# Designing a minibinder for an archaeal ZPR1-type zinc finger protein

The target was a zinc finger ZPR1-type domain-containing protein from Archaea.

Target sequence: MSEKEAPGIVCPSCNEANLLVRSMLYSIPFFNELAMFSMECPSCNFSHSDVFSAEQRKPARFTLHVDNPALLRARVVRSGSGTFRFLEFGIDVEPGPTAESFITNVEGVLQRTMSVVETAIGFAEKPEEKAKGAEILEQMNRAIEGDFPFTLVIEDPAGVSGIITDDMSQVKYEELSIKEASQLKGAPFWIDTIREDYTAQK

Starting binder sequence: QSDKEAEKEEEEAEEMLMEAIQMFVDWKNGKNGKKMTPQDVLEEFYEKAKDKLKPEQIDKLLKFMIYLFELAAQ

Folding the sequences together gives this model.
Amino acid sequence: MSEKEAPGIVCPSCNEANLLVRSMLYSIPFFNELAMFSMECPSCNFSHSDVFSAEQRKPARFTLHVDNPALLRARVVRSGSGTFRFLEFGIDVEPGPTAESFITNVEGVLQRTMSVVETAIGFAEKPEEKAKGAEILEQMNRAIEGDFPFTLVIEDPAGVSGIITDDMSQVKYEELSIKEASQLKGAPFWIDTIREDYTAQK
Amino acid sequence: QSDKEAEKEEEEAEEMLMEAIQMFVDWKNGKNGKKMTPQDVLEEFYEKAKDKLKPEQIDKLLKFMIYLFELAAQ
Repeated sequence: MSEKEAPGIVCPSCNEANLLVRSMLYSIPFFNELAMFSMECPSCNFSHSDVFSAEQRKPARFTLHVDNPALLRARVVRSGSGTFRFLEFGIDVEPGPTAESFITNVEGVLQRTMSVVETAIGFAEKPEEKAKGAEILEQMNRAIEGDFPFTLVIEDPAGVSGIITDDMSQVKYEELSIKEASQLKGAPFWIDTIREDYTAQK
Repeated sequence: QSDKEAEKEEEEAEEMLMEAIQMFVDWKNGKNGKKMTPQDVLEEFYEKAKDKLKPEQIDKLLKFMIYLFELAAQ
């Protein structure tokens, strides 16, 4: 892993010359070389991040059933085009330019998601919604302790998100067809055009 | 050799990220935007990027620029 930081450039949000841009290279089994870019403006709190692959990668879905505490340490890569889901909790986190990109582990994804649930509970006005949120949060706390089995799914039409374990037989990996990938929220908006050009070259 | 290729591609992606930001800032501040629309800026960026970056990388940067234009429209 290597990291470099560029000096402040003009922030596209506030125009102050304080935007910090960092890039880091990661070498991760299965993905090989990944570049993570992040930017943050301390003046206005503008931020953005994404993960790019050095390789052309196929759209993919990874599924991990976490039924023991060791799997909480499984590595998770989420790019800006990646969707992740906690099936038992009914939680889907969609991609987008404001969506957080990260390289972490299952426990870290769960903790980040619990923070979102806590915020949602705080904004809920109906007692039933608050009670349901609290129940989900309790289950997630048990999951952190290894006391609640759950299923994490991550999908990425760019193929730059996934779940990596020491034993990949524990992870269900699926290549997605072009049609399946085009239906994902993070799908490139020229994917059909690129596929036509690729096919024409053959 | 693949480590050198990955570093080169990281450098090209970083260069194009910086270019995307600079092109947006120039447009926002009127430097190049006397007659340029957001669509014109996106097309110019695509032309600069199409021979340097992979299609999925270009898509990510275009979506980022579109987000910046949307933010500026608020």

Every structure and effect on binding described here was computed rather than measured, so each is at best a reasonable guess.

## E9S+F24I+Q57Y

In the E9S+F24I+Q57Y variant, the binder's predicted hold on the target was weaker. Binder Y57 reached target F37 but gave up glutamine's hydrogen bond to the backbone of target S53. The smaller I24 only grazed target P12, while S9 settled against target F52 and A54. The losses may have outweighed the new packing, and the starting design remained the current lead.

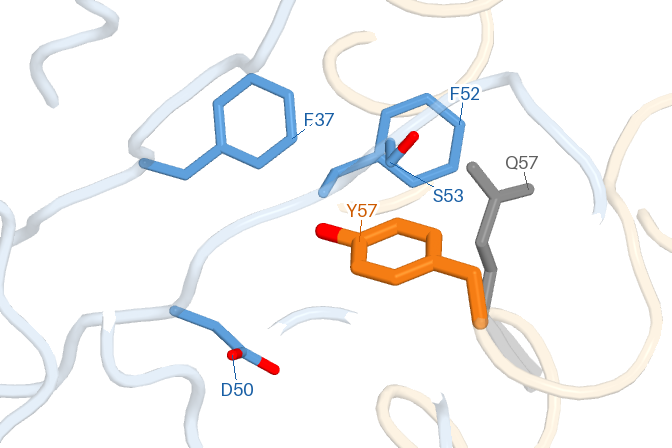
Q57Y, with the old side chain in gray, the new one in orange, and target F37, D50, F52 and S53 in blue. Dashes in these pictures mark polar contacts in a single prediction; the text goes by what most predictions agree on, which may be fewer bonds.

## K63M+Y67F

Following K63M+Y67F, the modelled complex was far less stable. In the binder's third helix, K63 had hydrogen-bonded to the target backbone at G186 and A187, and Y67 had rested on target P97 and T98. Methionine cannot make lysine's hydrogen bonds, a plausible cost, but the candidate could not be placed reliably enough to check.

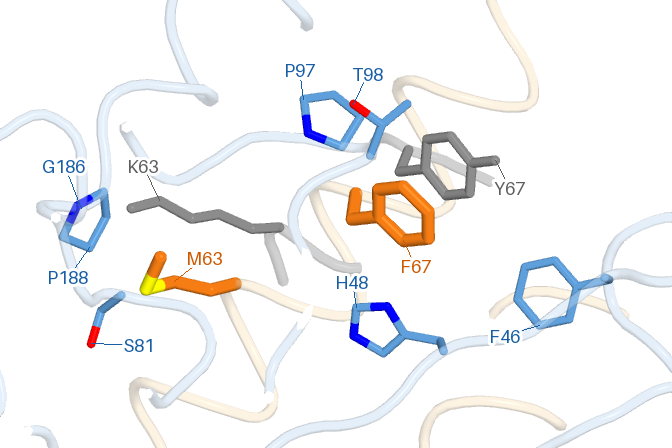
K63M+Y67F near target P97, T98, G186 and P188.

## N29V

Carrying N29V, the binder was predicted to be severely impaired relative to the current lead. N29, in its first helix, had hydrogen-bonded to N15 in a target loop. Valine has no polar group to offer and is branched close to the backbone. Either feature could have mattered, as the new arrangement was uncertain.

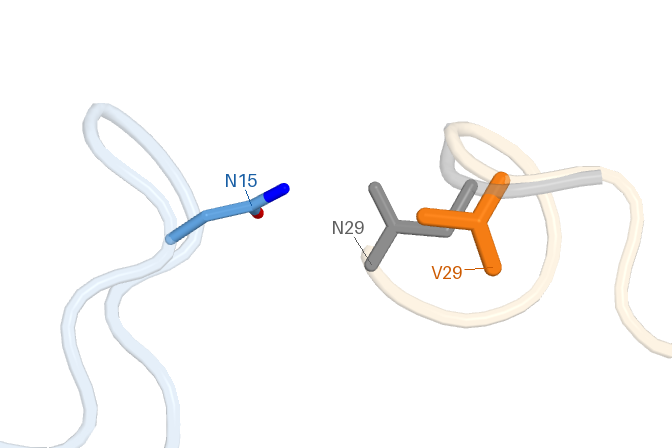
N29V overlaid on the current lead's pose, beside target N15.

## N29L

Under N29L, predicted affinity dropped sharply, again with no dependable pose. Leucine suits a helix better than valine but is equally unable to bond with target N15. Together, these candidates suggested that binder position 29 needed its polar group.

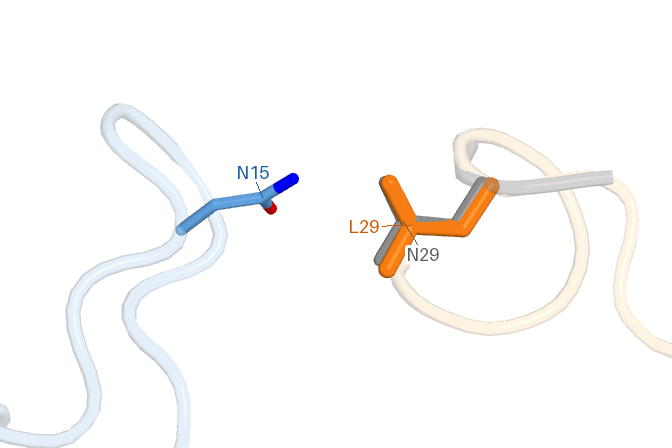
N29L overlaid on the current lead's pose, beside target N15.

## D59T

D59T was a large loss for predicted binding. Like aspartate, threonine sat against target P188, but the hydrogen bond to the backbone of target F189 disappeared. Aspartate's carboxylate may have suited this loop better, although so small a change in contacts did not fully explain so large a drop.

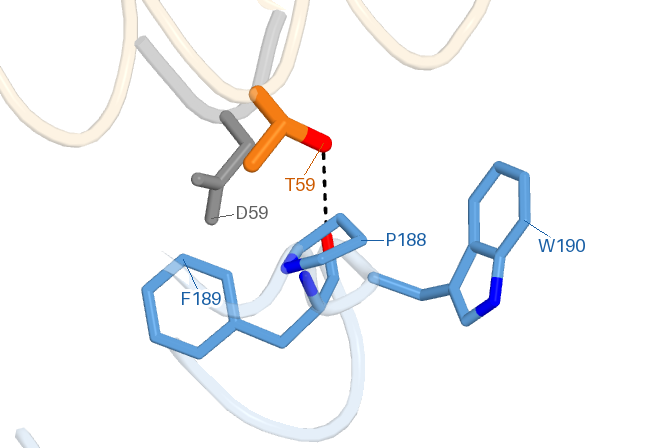
D59T beside target P188, F189 and W190.

## D59M+K60H+L68Y

In the modelled complex, D59M+K60H+L68Y bound far less favorably than the current lead. Binder K60 had formed a salt bridge with target D50 and hydrogen bonds with target S79 and S81, which a shorter, mostly neutral histidine would struggle to keep. The candidate also lost D59's polar group and enlarged L68, which had lain against target P12 and F46. Its placement was unclear, and no mutation could be singled out.

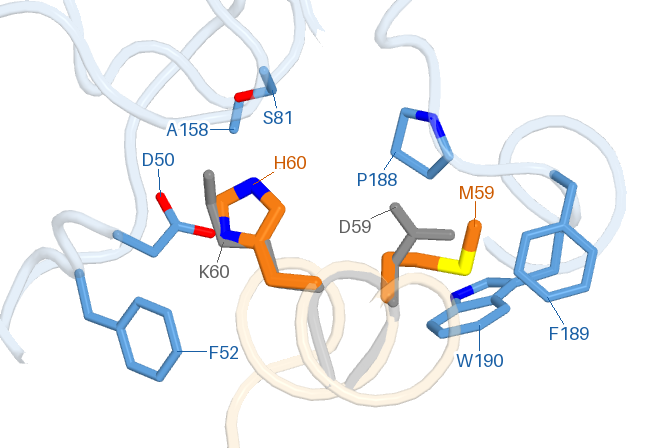
K60H and D59M overlaid on the current lead's pose, near target D50, S81, P188 and F189.

## E56N

In the E56N variant, the binder's computed hold on the target was stronger. Glutamate had hydrogen-bonded to target Q56 and touched target A158. Asparagine instead nestled against Q56 and made backbone-mediated hydrogen bonds with both it and target E55. A shorter, neutral side chain may have fitted better beside that acidic residue, even though binder K54 lost its bond to target A54. This candidate became the current lead.

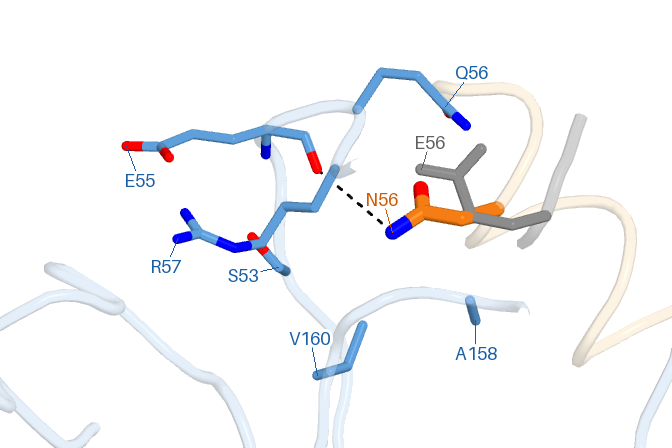
E56N among target E55, Q56, R57 and A158.

## E10M+L17D+D59M

Following E10M+L17D+D59M, the complex was predicted to be much less stable. Binder L17 had packed against target F37 and M39, a greasy patch where burying aspartate should be costly. However, E10M also removed the charge that paired with target K4, and D59M changed the residue facing target P188. Without a trustworthy pose, the cause stayed open.

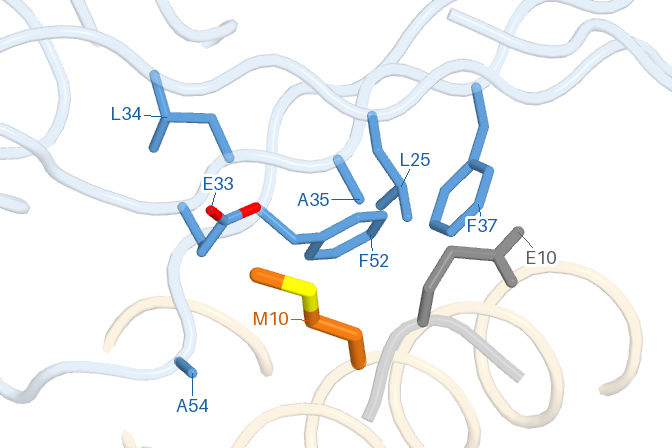
E10M near target L25, E33, A35 and F37.

## E10R+K28L

Carrying E10R+K28L, the binder was greatly impaired in predicted binding, and its position on the target was uncertain. Arginine reversed the charge that had attracted target K4, while leucine could not reproduce binder K28's hydrogen bonds to the target backbone at P12 and S13. Either change, or both, could have been responsible.

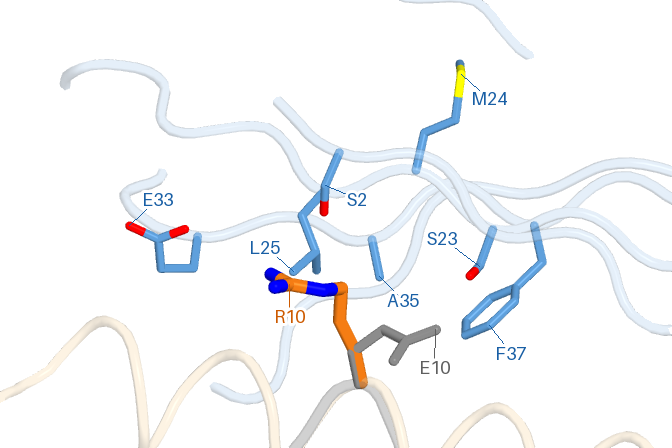
E10R overlaid on the current lead's pose, near target S23, L25, E33 and F37.

## E10I+Y67F

Under E10I+Y67F, computed affinity went up. Binder I10 gave up glutamate's salt bridge to target K4 and hydrogen bond to target S23, and lay against target L25, A35 and A54. That nonpolar surface may simply have preferred a hydrocarbon to a charge. Binder F67 kept tyrosine's contacts with target P97 and T98. Both mutations joined E56N in the current lead.

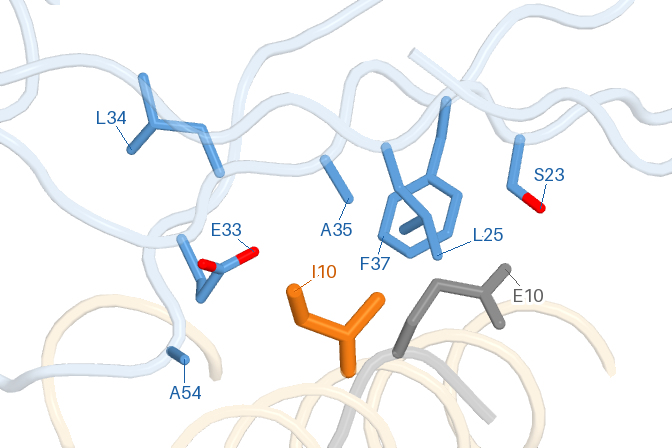
E10I near target S23, L25, A35 and A54.

## K63T+L68W

K63T+L68W was a predicted loss for binding. Binder T63 touched target W190 but lacked lysine's bonds to the target backbone at G186 and A187. The bulkier W68 added contact with target M39, while neighboring binder F64 slipped away from target F46. Missing hydrogen bonds and crowding were both plausible causes.

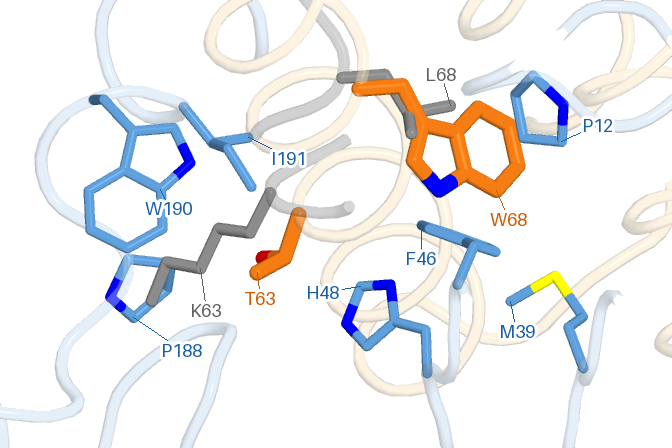
L68W and K63T near target P12, M39, F46 and W190.

## P55Y+F64Y

When modelled with the target, P55Y+F64Y bound less favorably than the current lead. Binder Y55 traded proline's packing against target Q56 and I194 for contact with target P188 and a backbone hydrogen bond to Q56. Binder Y64 still met target M39 and H48, but both it and binder L71 lost touch with target F46. The added hydroxyl may have disturbed that hydrophobic cluster, though neither mutation was tested alone.

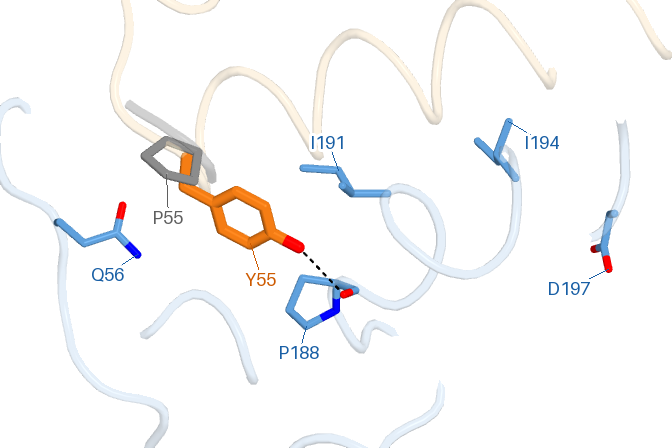
P55Y near target Q56, P188 and I194.

## F67Y

In the F67Y variant, the binder's predicted hold was about unchanged, and the current lead kept F67. Either ring rested on target P97 and T98, so the hydroxyl seemed unimportant. This reversal pointed to E10I as the source of the gain in E10I+Y67F. Less directly, it implicated K63M in the drop with K63M+Y67F.

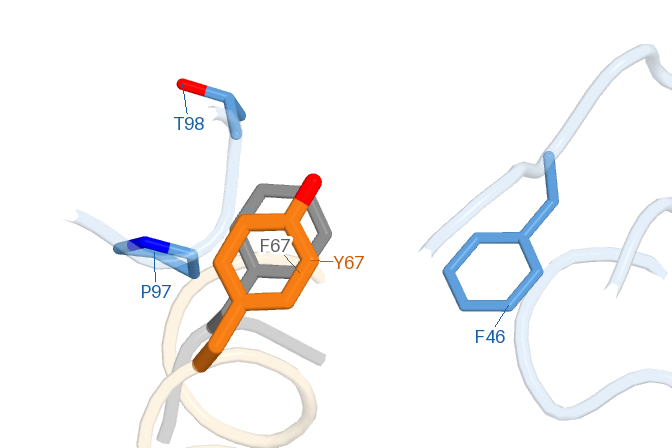
F67Y beside target F46, P97 and T98.

## I21L

Following I21L, the modelled complex was about equally stable. Isoleucine had touched target M39, and leucine also reached target P12 and L19. The extra contacts brought no clear benefit, suggesting that either hydrophobic shape filled the space adequately. The current lead kept I21.

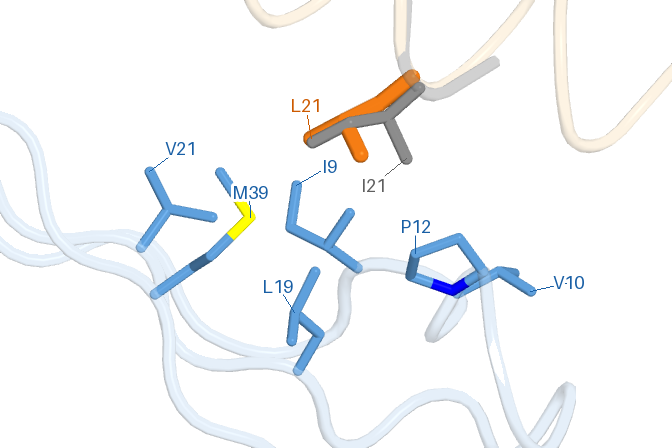
I21L among target P12, L19, V21 and M39.

## D3K+E9N+E14Y

Carrying D3K+E9N+E14Y, the binder improved on the current lead in predicted binding. Binder Y14 exchanged a salt bridge with target K4 for broad packing across target K4, V21, S23 and F37. D3K removed a negative charge close to target E33, though lysine itself made little contact, and N9 sat more closely against target A54. Elsewhere, binder Y46 gained a hydrogen bond to target R195. Better packing and reduced repulsion may both have helped, and the three mutations were carried forward together.

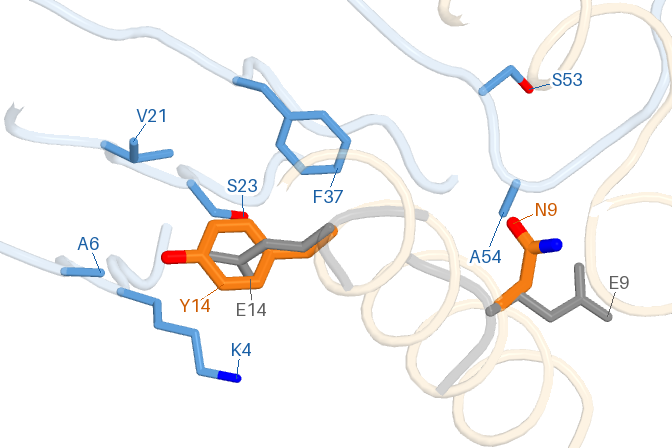
E14Y and E9N near target K4, V21, S23, F37 and A54.

## The final design: D3K+E9N+E10I+E14Y+E56N+Y67F

That last candidate was the best overall, with far better predicted binding than the starting design.

Final binder sequence: QSKKEAEKNIEEAYEMLMEAIQMFVDWKNGKNGKKMTPQDVLEEFYEKAKDKLKPNQIDKLLKFMIFLFELAAQ

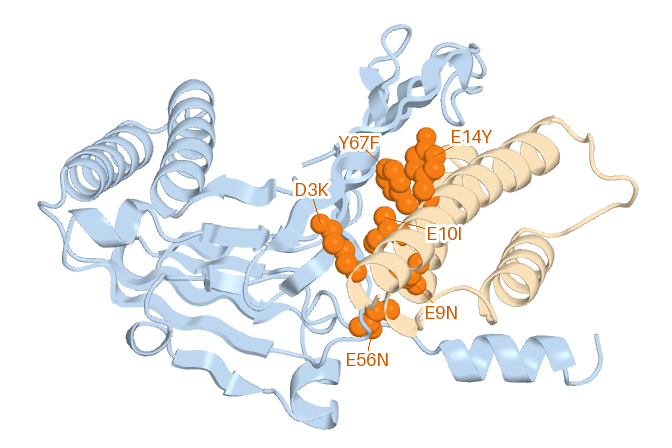
The whole final complex, with the target in pale blue, the binder in pale orange and side chains that differ from the start as orange spheres.

## What this target wants from a binder

The binder's first and third helices carried most of the interface. Along the first, the predictions favored hydrophobic packing on the target's strands: isoleucine at 10 against target L25 and A35, leucine at 17 against target F37 and M39, and isoleucine or leucine at 21. Tyrosine at 14 was favored in company with K3 and N9. The far end of this helix did best staying polar, with K28 bonding to the target backbone and N29 to target N15.

On the third helix, the predictions favored asparagine at 56 and aspartate at 59, each supported by a single mutation. Evidence from combined mutations also argued for keeping lysine at 60 for target D50, lysine at 63 for the target backbone at G186 and A187, and nonpolar F64 and L68 around target F46. Position 67 accepted phenylalanine or tyrosine.

The clearest changes to avoid were valine or leucine at binder position 29 and threonine at 59. Combinations that put a charge at 17 or arginine at 10, replaced the hydrogen-bonding residues at 28, 57, 60 or 63, or enlarged 64 or 68 were also predicted to weaken binding.